# Side-chain replacements in a nanobody against a Ferroplasma MaoC family dehydratase

The site on this MaoC family dehydratase from Ferroplasma posed a problem of mixed chemistry. Its strands presented isoleucine, valine and phenylalanine beside charged lysine and glutamate, so a binder had to cover nonpolar surface while leaving polar groups with either water or a partner. All structures and binding effects described here were predicted by computation, and none was measured.

Target sequence: MNKTIVVTGSRTITEADIIMFAGISGDTHPATTNREYAANTSINGKIIAHGLLVISVSEGLFVMTNYYDWERIPLVTLGFENVRFPNPVFQGDTIHSEISIVSTRNSRSQKDKKVIVFHVEVKNQKGDTVCEYDHPLLVEVEEK

Starting nanobody (VHH) sequence: EVQLVESGGGLVQAGGSLRLSCVASGIDISDHLLAWYRQPPGNERDWVATILLVLKHYADSVKGRFTVSRDNAKNTLYLQMNSLEPEDTATYYCWDYQADIWGQGTLVTVSS

Computed backbone of the complex, before any changes:
Amino acid sequence: MNKTIVVTGSRTITEADIIMFAGISGDTHPATTNREYAANTSINGKIIAHGLLVISVSEGLFVMTNYYDWERIPLVTLGFENVRFPNPVFQGDTIHSEISIVSTRNSRSQKDKKVIVFHVEVKNQKGDTVCEYDHPLLVEVEEK
Amino acid sequence: EVQLVESGGGLVQAGGSLRLSCVASGIDISDHLLAWYRQPPGNERDWVATILLVLKHYADSVKGRFTVSRDNAKNTLYLQMNSLEPEDTATYYCWDYQADIWGQGTLVTVSS
Repeated sequence: MNKTIVVTGSRTITEADIIMFAGISGDTHPATTNREYAANTSINGKIIAHGLLVISVSEGLFVMTNYYDWERIPLVTLGFENVRFPNPVFQGDTIHSEISIVSTRNSRSQKDKKVIVFHVEVKNQKGDTVCEYDHPLLVEVEEK
Repeated sequence: EVQLVESGGGLVQAGGSLRLSCVASGIDISDHLLAWYRQPPGNERDWVATILLVLKHYADSVKGRFTVSRDNAKNTLYLQMNSLEPEDTATYYCWDYQADIWGQGTLVTVSS
């Protein structure tokens, strides 16, 4: 439907990343922290990444594109909407994002700004979609 | 009828400057994602620059030399090209993401 405007760089999600995220988030579900548990319950026997870790990494990949220049034009995240995780991310998977635009709308409270809703589709090394969401950002209409 | 029409191309000496225009009719482009592409002779169409509201993004090959801008009152997209090099020789096209339409192109030739 919507054409891709930018393809991000890629990043490998390691078990170390997952363990650190479990520590910082407090979400220590054994599928993310216990290799024996994962071996008996995961479809490929590997530790799986938290969905929120995948979103967090995907946001970092978007920032690294310099598509929005936070040093010169601040962008304000308004939300993450319609979040889906069609396929899991396992330790050792490499992910990247393909970004498109869903819509542009007026800001309800700030006349000099608009809301751009980006669609972010996160894919693994096999081309499978592992996460997707809409990402509304508040953007200046004109430079001041 | 929705149209994009480029103009401003021509022959210019290396080191020179040129400003391209892309006039839109039949649509309001003020909050659209707009882009410039170029097609060097015998090559594929390459992305040059994108503008969306205040957001601007450039190909590495043109950063610091080219500036994209928009005049909403004139419904016109611009590309200011400075420090032109022979490698910038191409037909330049504008594109509107939301409408998925292209202009007809304007030829830029940079001579040494």

Residues were numbered sequentially along each chain, without an antibody numbering scheme. At the start, the binder's CDR2 loop lay against target Ile116, Phe118 and Val139, while CDR1 reached target Lys114 and CDR3 met the target's N-terminal segment. Each design was made from the parent sequence, meaning the best one up to that point, and compared with it.

1. With p.Leu53Trp in CDR2, predicted affinity fell. Binder Leu53 had rested against target Lys114, Ile116, Val139 and Val141. The larger indole may have been hard to accommodate in this otherwise unchanged loop, but the design could not be placed reliably on the target.

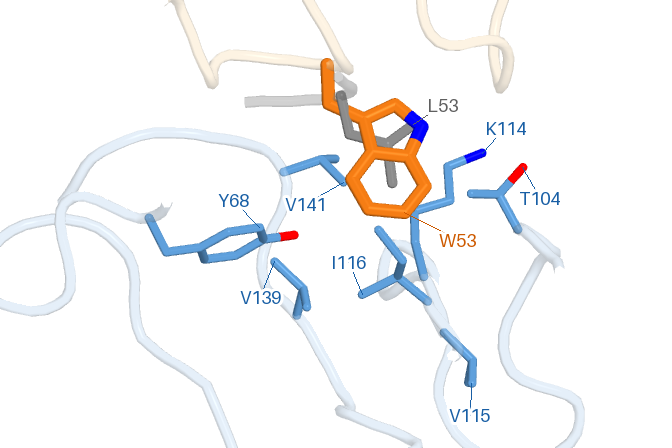
The p.Leu53Trp replacement, with the old side chain in gray, the new one in orange and target residues, including Lys114, Ile116 and Val139, in blue. Each close-up shows one of several predicted models, with close polar atoms joined by dashes; only those that persist from model to model count as bonds in the text.

2. The CDR2 replacement p.Lys56Arg was inferior by the score. Binder Lys56 had only grazed target Glu143, and arginine preserved the positive charge. No dependable complex emerged, and that marginal contact did not explain the loss.

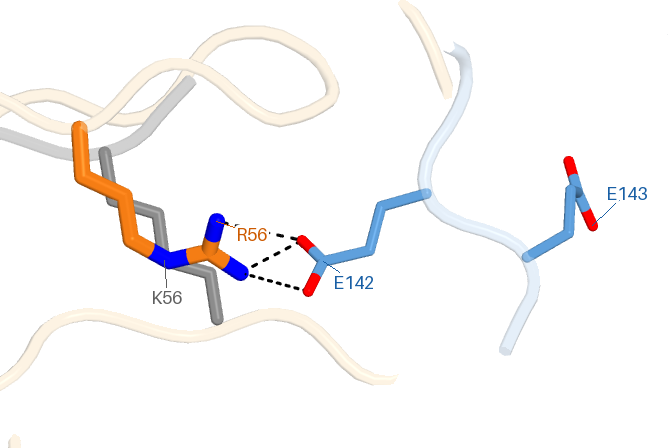
The p.Lys56Arg replacement beside target Glu142 and Glu143.

3. Combining p.Val54Arg in CDR2 with p.Gln98Thr and p.Asp100Gln in CDR3 made predicted affinity fall sharply. Binder Val54 had touched target Ile73, Glu140, Glu142 and Glu143, binder Gln98 had brushed target Thr104, and binder Asp100 had formed a salt bridge with target Lys3. The new arrangement was uncertain, but crowding by arginine or loss of the salt bridge could have outweighed any attraction to the glutamates.

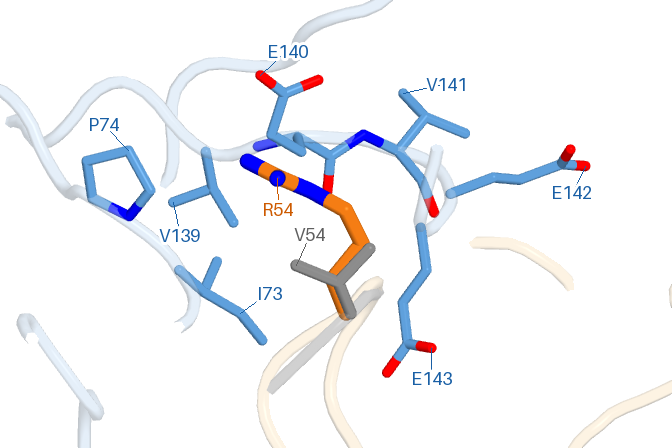
The p.Val54Arg replacement, overlaid on the parent pose near target Ile73, Glu140 and Glu142.

4. A design carrying p.Leu33Tyr, p.Leu55Arg and p.Trp95Asp was far inferior by the score and had no reliable binding geometry. Binder Leu33 had covered target Ile5 and Ile101, binder Leu55 had met target Tyr68, Leu75 and Val139, and binder Trp95 had lain against target Lys3. Bringing polar or charged groups into largely nonpolar contacts was probably costly, although no single replacement could be blamed.

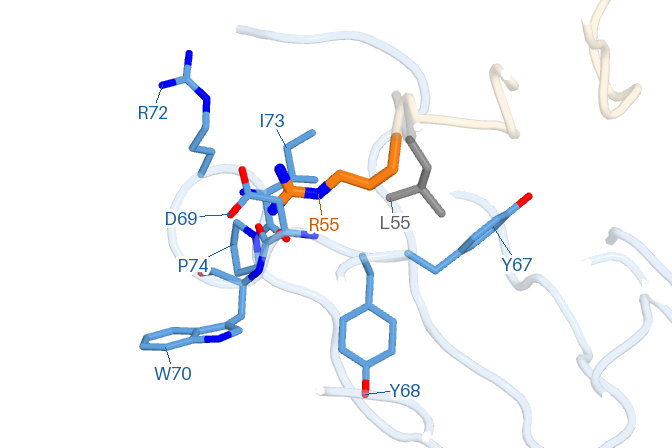
The p.Leu55Arg replacement, overlaid on the parent pose near target Tyr68, Asp69 and Ile73.

5. After p.Leu53Arg, predicted affinity fell steeply, and the nanobody's placement became uncertain. In the parent geometry, arginine would have brought a positive charge close to target Lys114 and to nonpolar target Ile116 and Val139, a likely mismatch with both.

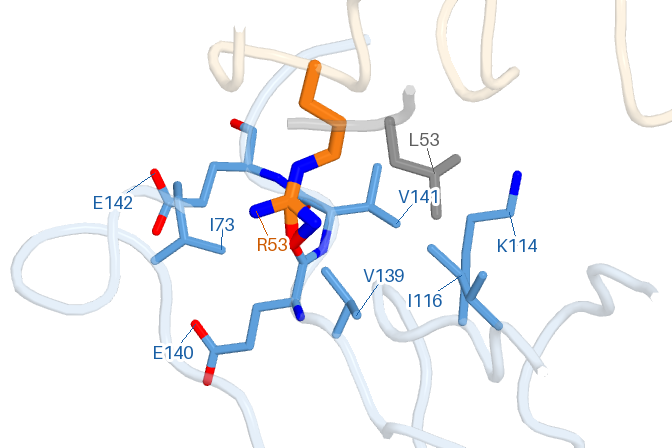
The p.Leu53Arg replacement among target Lys114, Ile116 and Val141.

6. The isomeric replacement p.Leu53Ile proved far inferior by the score. Isoleucine branches closer to the backbone than leucine, which may have disturbed the loop or shortened its reach toward target Ile116 and Val139. No trustworthy structure was available to check this, but hydrophobicity alone seemed insufficient here.

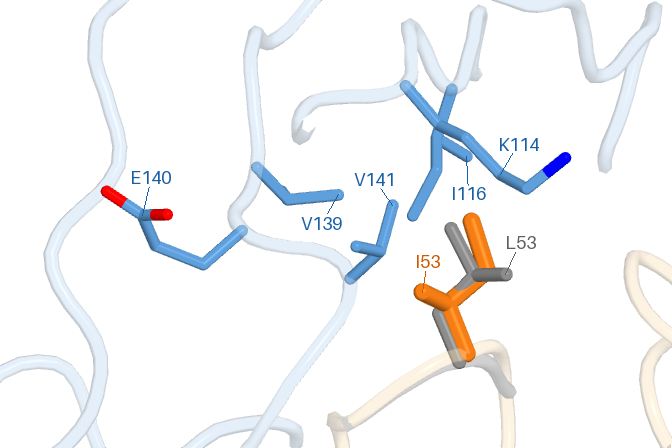
The p.Leu53Ile replacement facing target Ile116, Val139 and Val141.

7. When p.Asp31Trp, p.Thr50Asp and p.Leu55Arg were made together, predicted affinity fell heavily and no clear binding mode remained. Binder Asp31 had paired with target Lys114, binder Thr50 had lightly touched target Tyr67, and binder Leu55 had sat against target Leu75 and Val139. Removing a matched charge and adding potentially unmatched ones could each have contributed.

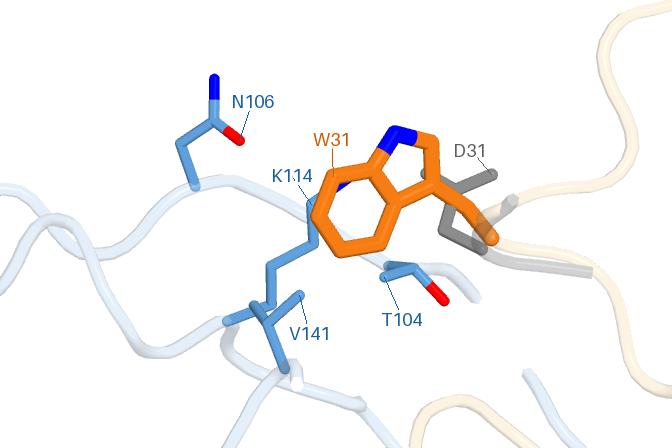
The p.Asp31Trp replacement, overlaid on the parent pose near target Thr104, Asn106 and Lys114.

8. The p.Leu52Phe design was markedly inferior by the score. Binder Leu52, in CDR2, had fitted against target Ile116 and Phe118. A rigid aromatic ring was perhaps too bulky for that stretch of strand, though the modelled complex was too uncertain to show a clash.

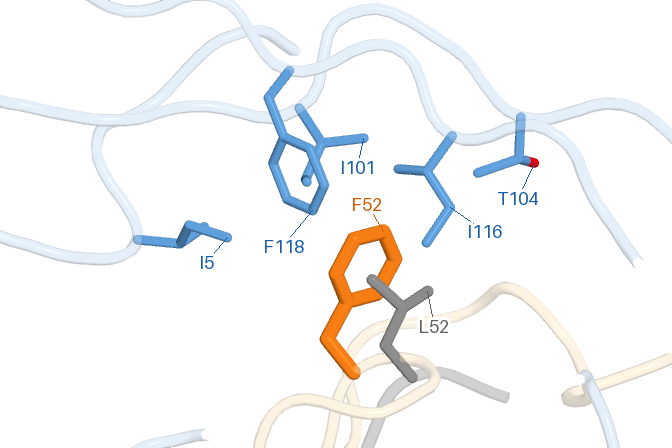
The p.Leu52Phe replacement next to target Ile116 and Phe118.

9. With p.Asp31Gly in CDR1, predicted affinity fell a long way, leaving no credible placement. Binder Asp31 had contacted target Thr104 and formed a salt bridge with target Lys114. Glycine could supply no such charge pair and may also have loosened the loop.

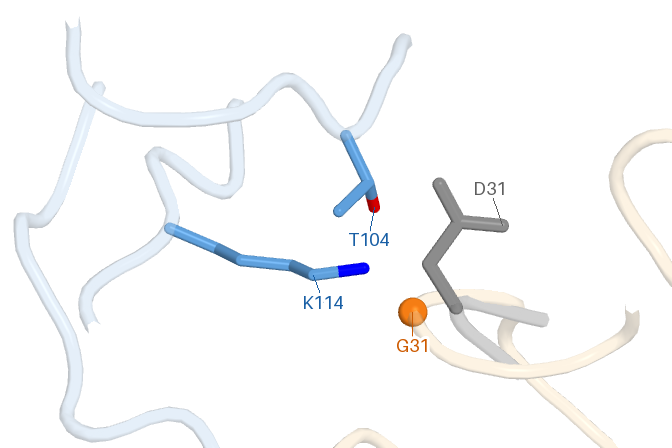
The p.Asp31Gly replacement opposite target Thr104 and Lys114.

10. Together, p.Asp31Tyr, p.Val54Trp and p.Trp95Gln gave a design far inferior by the score, with its contacts unresolved. They removed the acidic partner of target Lys114, added bulk beside target Ile73 and Glu140, and took an aromatic face away from target Lys3. Any of these might have accounted for the result.

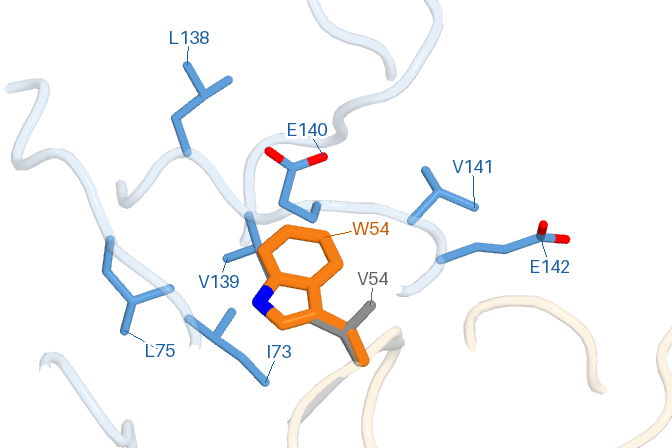
The p.Val54Trp replacement, overlaid on the parent pose near target Ile73, Leu75 and Glu140.

11. With p.Leu53Trp, p.Lys56Arg and p.His57Met combined in CDR2, predicted affinity rose, and this design became the parent sequence. Binder Trp53 kept the leucine's partners and added target Thr104. Binder Arg56 formed a salt bridge with target Glu143 and a backbone-to-backbone hydrogen bond with target Tyr67. Binder Met57 lay against target Val6 and Thr65, whereas histidine had bonded to the backbone of target Thr65 and touched target Tyr67. The nanobody also shifted: its framework Tyr37 and Trp47 gained hydrogen bonds to the backbone of target Thr4 and Ile5, respectively, while binder Asp31 lost its close packing and binder Leu52 left target Ile116. Since the first two replacements had each been unfavorable alone, the gain probably depended on Met57 or on the combination settling into this new position.

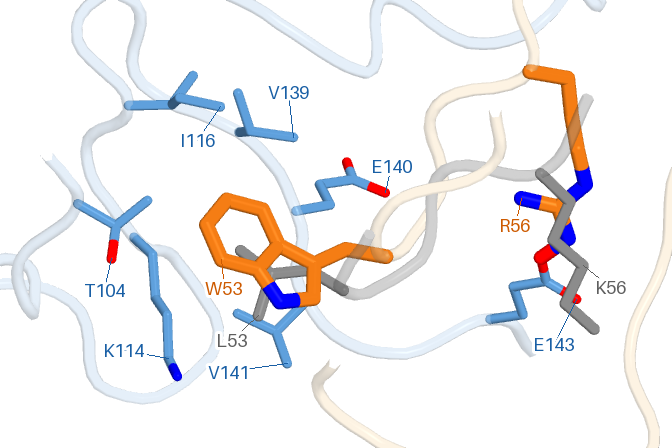
The p.Leu53Trp and p.Lys56Arg replacements with target Thr104, Lys114, Ile116 and Glu143.

12. Predicted affinity for the p.Leu55Ala design fell sharply. Binder Leu55 had reached target Leu75 and Val139, and a lone methyl group probably left that hydrophobic space unfilled. The design had no well-defined position on the target.

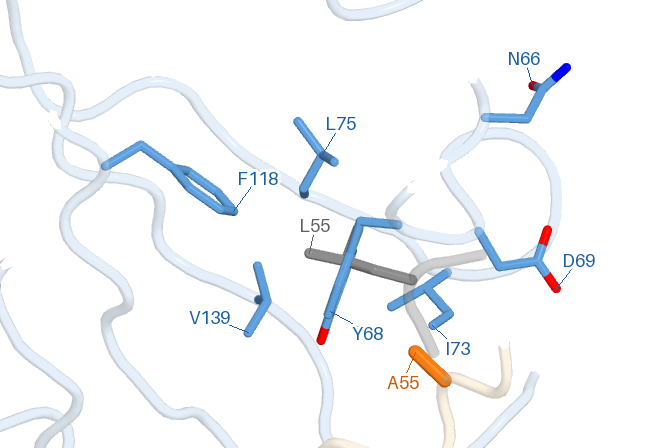
The p.Leu55Ala replacement near target Leu75, Phe118 and Val139.

13. Two reversions, p.Trp53Leu and p.Arg56Lys, joined p.Met57Arg in a design that was inferior by the score. Binder Leu53 no longer reached target Thr104, and binder Lys56 kept the salt bridge to target Glu143 but lost the backbone bond to target Tyr67. Binder Arg57 touched target Val6 and Tyr67 and bonded to the backbone of target Thr65. The nanobody shifted, recovering the earlier packing of its Asp31 and Leu52 but giving up the hydrogen bonds from its Tyr37 and Trp47. This suggested that the arrangement engaging the framework was the more favorable one.

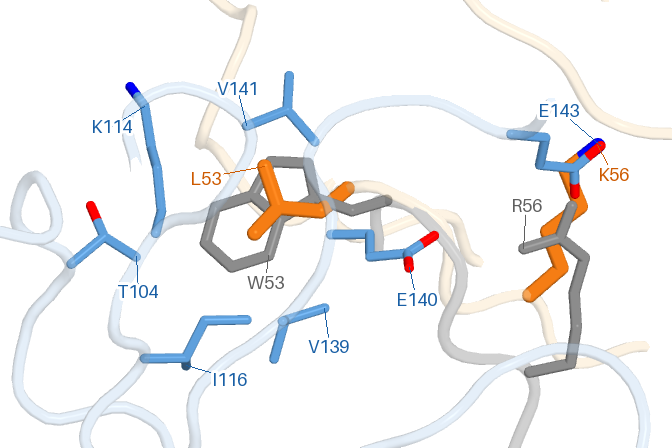
The p.Trp53Leu and p.Arg56Lys replacements with target Thr104, Ile116 and Glu143.

14. The set p.Trp53Tyr, p.Arg56Ala and p.Tyr58Asn was greatly inferior by the score and could not be positioned with confidence. It shrank the ring facing target Ile116, removed the charge paired with target Glu143, and took away the ring that binder Tyr58 had laid against target Tyr67. Lost packing and lost charge pairing were both plausible causes.

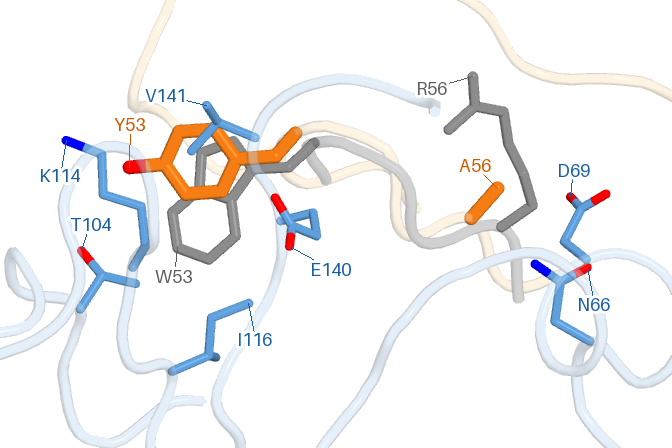
The p.Trp53Tyr and p.Arg56Ala replacements with target Asn66, Asp69, Lys114 and Ile116.

15. On its own, p.Trp53Gln made predicted affinity fall steeply. Binder Trp53 had spanned target Thr104, Lys114, Ile116, Val139 and Val141. A smaller, polar amide was presumably poor cover for this mostly nonpolar patch, although its contacts could not be established.

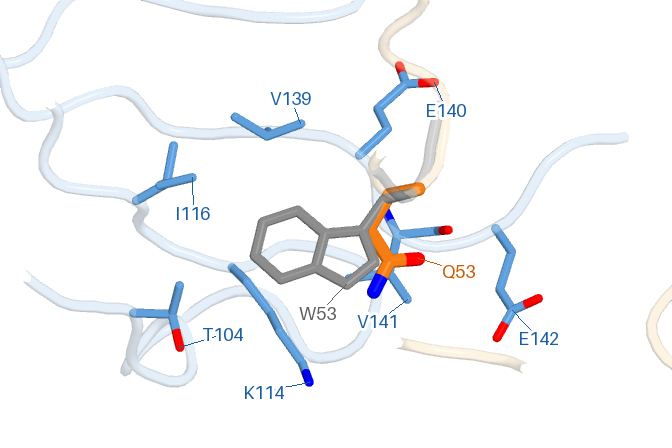
The p.Trp53Gln replacement, overlaid on the parent pose near target Ile116, Val139 and Val141.

16. The p.Val54Ala design was superior by the score and became the parent sequence. Binder Ala54 stayed against target Glu140, as valine had, and added a backbone-to-backbone hydrogen bond with it. Nearby, binder Leu52 regained target Ile116, binder Trp53 reached target Val115, and binder Leu55 met target Phe118. Trimming the branched side chain apparently let CDR2 settle closer to the target's strands.

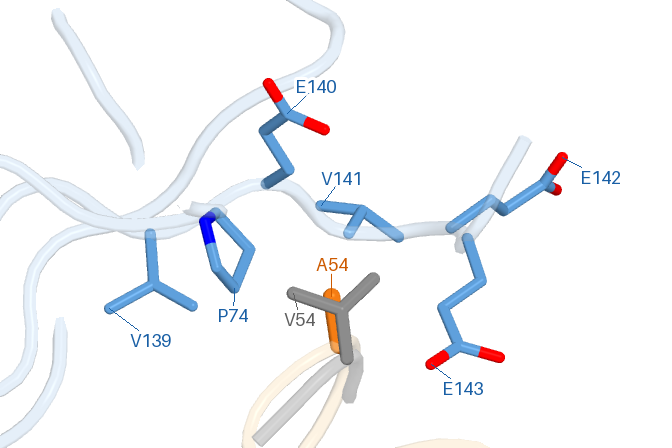
The p.Val54Ala replacement alongside target Glu140, Val141 and Glu143.

17. Following p.Ala54Lys, p.Arg56Gly and p.Tyr97Arg, predicted affinity fell greatly, and no convincing complex was obtained. The design put a long side chain where alanine had approached target Glu140, removed the partner of target Glu143, and replaced the CDR3 ring on target Ile101 with a charged group. The effects were inseparable, but any attraction between lysine and the nearby glutamates seemed too weak to compensate.

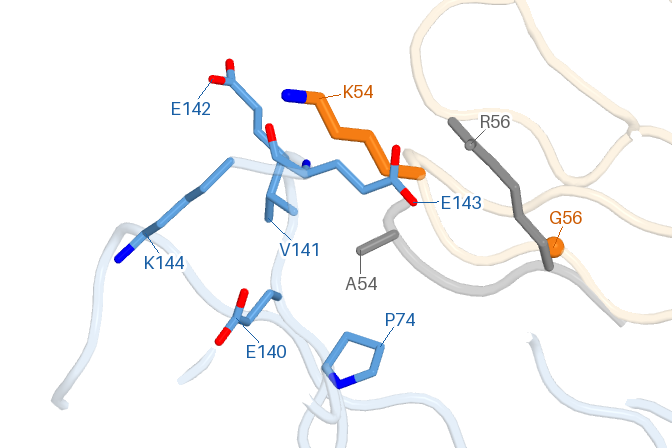
The p.Ala54Lys and p.Arg56Gly replacements, overlaid on the parent pose near target Glu140, Glu142 and Glu143.

18. With p.Leu52Ile, predicted affinity rose, and the replacement was kept. Binder Ile52 contacted target Ile116 just as leucine had, while binder Ala54 gained a contact with target Glu143. The altered branching may have adjusted the loop's fit, though the unchanged partner at the replaced position did not itself explain the gain.

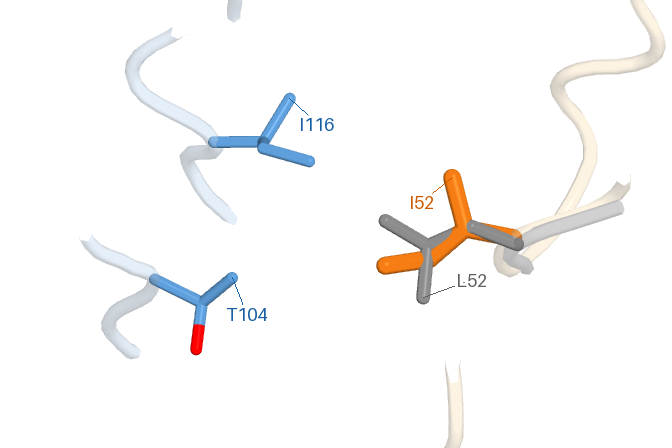
The p.Leu52Ile replacement beside target Thr104 and Ile116.

Design 18 was the best overall. It carried p.Leu52Ile, p.Leu53Trp, p.Val54Ala, p.Lys56Arg and p.His57Met, all in CDR2. It was far superior to the starting nanobody by the score, and its interface was predicted with confidence.

Final nanobody sequence: EVQLVESGGGLVQAGGSLRLSCVASGIDISDHLLAWYRQPPGNERDWVATIIWALRMYADSVKGRFTVSRDNAKNTLYLQMNSLEPEDTATYYCWDYQADIWGQGTLVTVSS

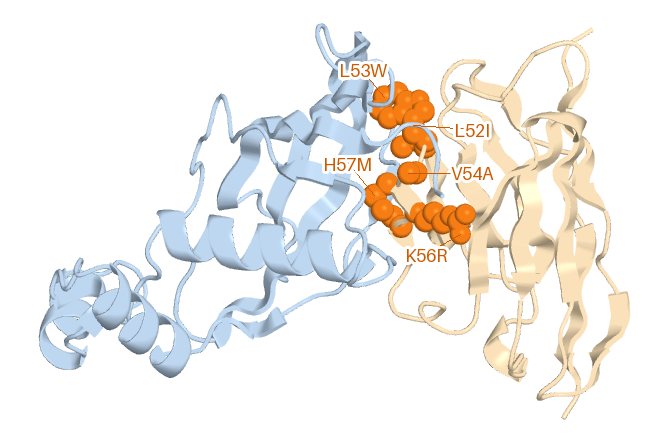
The whole final complex, with the target in pale blue, the binder in pale orange and the side chains that differ from the start as orange spheres.

For this target, the predictions favored a closely fitted, largely hydrophobic CDR2. Binder Ile52 lay on target Ile116, binder Trp53 spread across the adjoining patch, and binder Leu55 met target Leu75 and Phe118. A small residue at binder position 54 appeared to allow backbone pairing with target Glu140 and Val141. Binder Arg56 paired with target Glu143, and binder Met57 contacted target Val6, Thr65 and Phe118. These two and binder Trp53 had improved the prediction as a set.

Around that core, the favored design kept acidic binder Asp31 opposite target Lys114 and aromatic binder Tyr58 on target Tyr67. Binder Leu33, Trp95 and Tyr97 provided nonpolar cover for target Lys3, Ile5 and Ile101, while binder Tyr37, Trp47, Thr50 and Lys63 hydrogen-bonded to the target backbone.

The predictions disfavored glycine at binder position 31, phenylalanine at 52, arginine, glutamine or isoleucine at 53, and alanine at 55. Large residues at binder position 54 and arginine at 55 also looked best avoided, although they appeared only alongside other replacements. Overall, the predictions favored matching shape as well as polarity, since the same change from leucine to isoleucine helped at binder position 52 and, in an earlier parent sequence, was very costly at 53.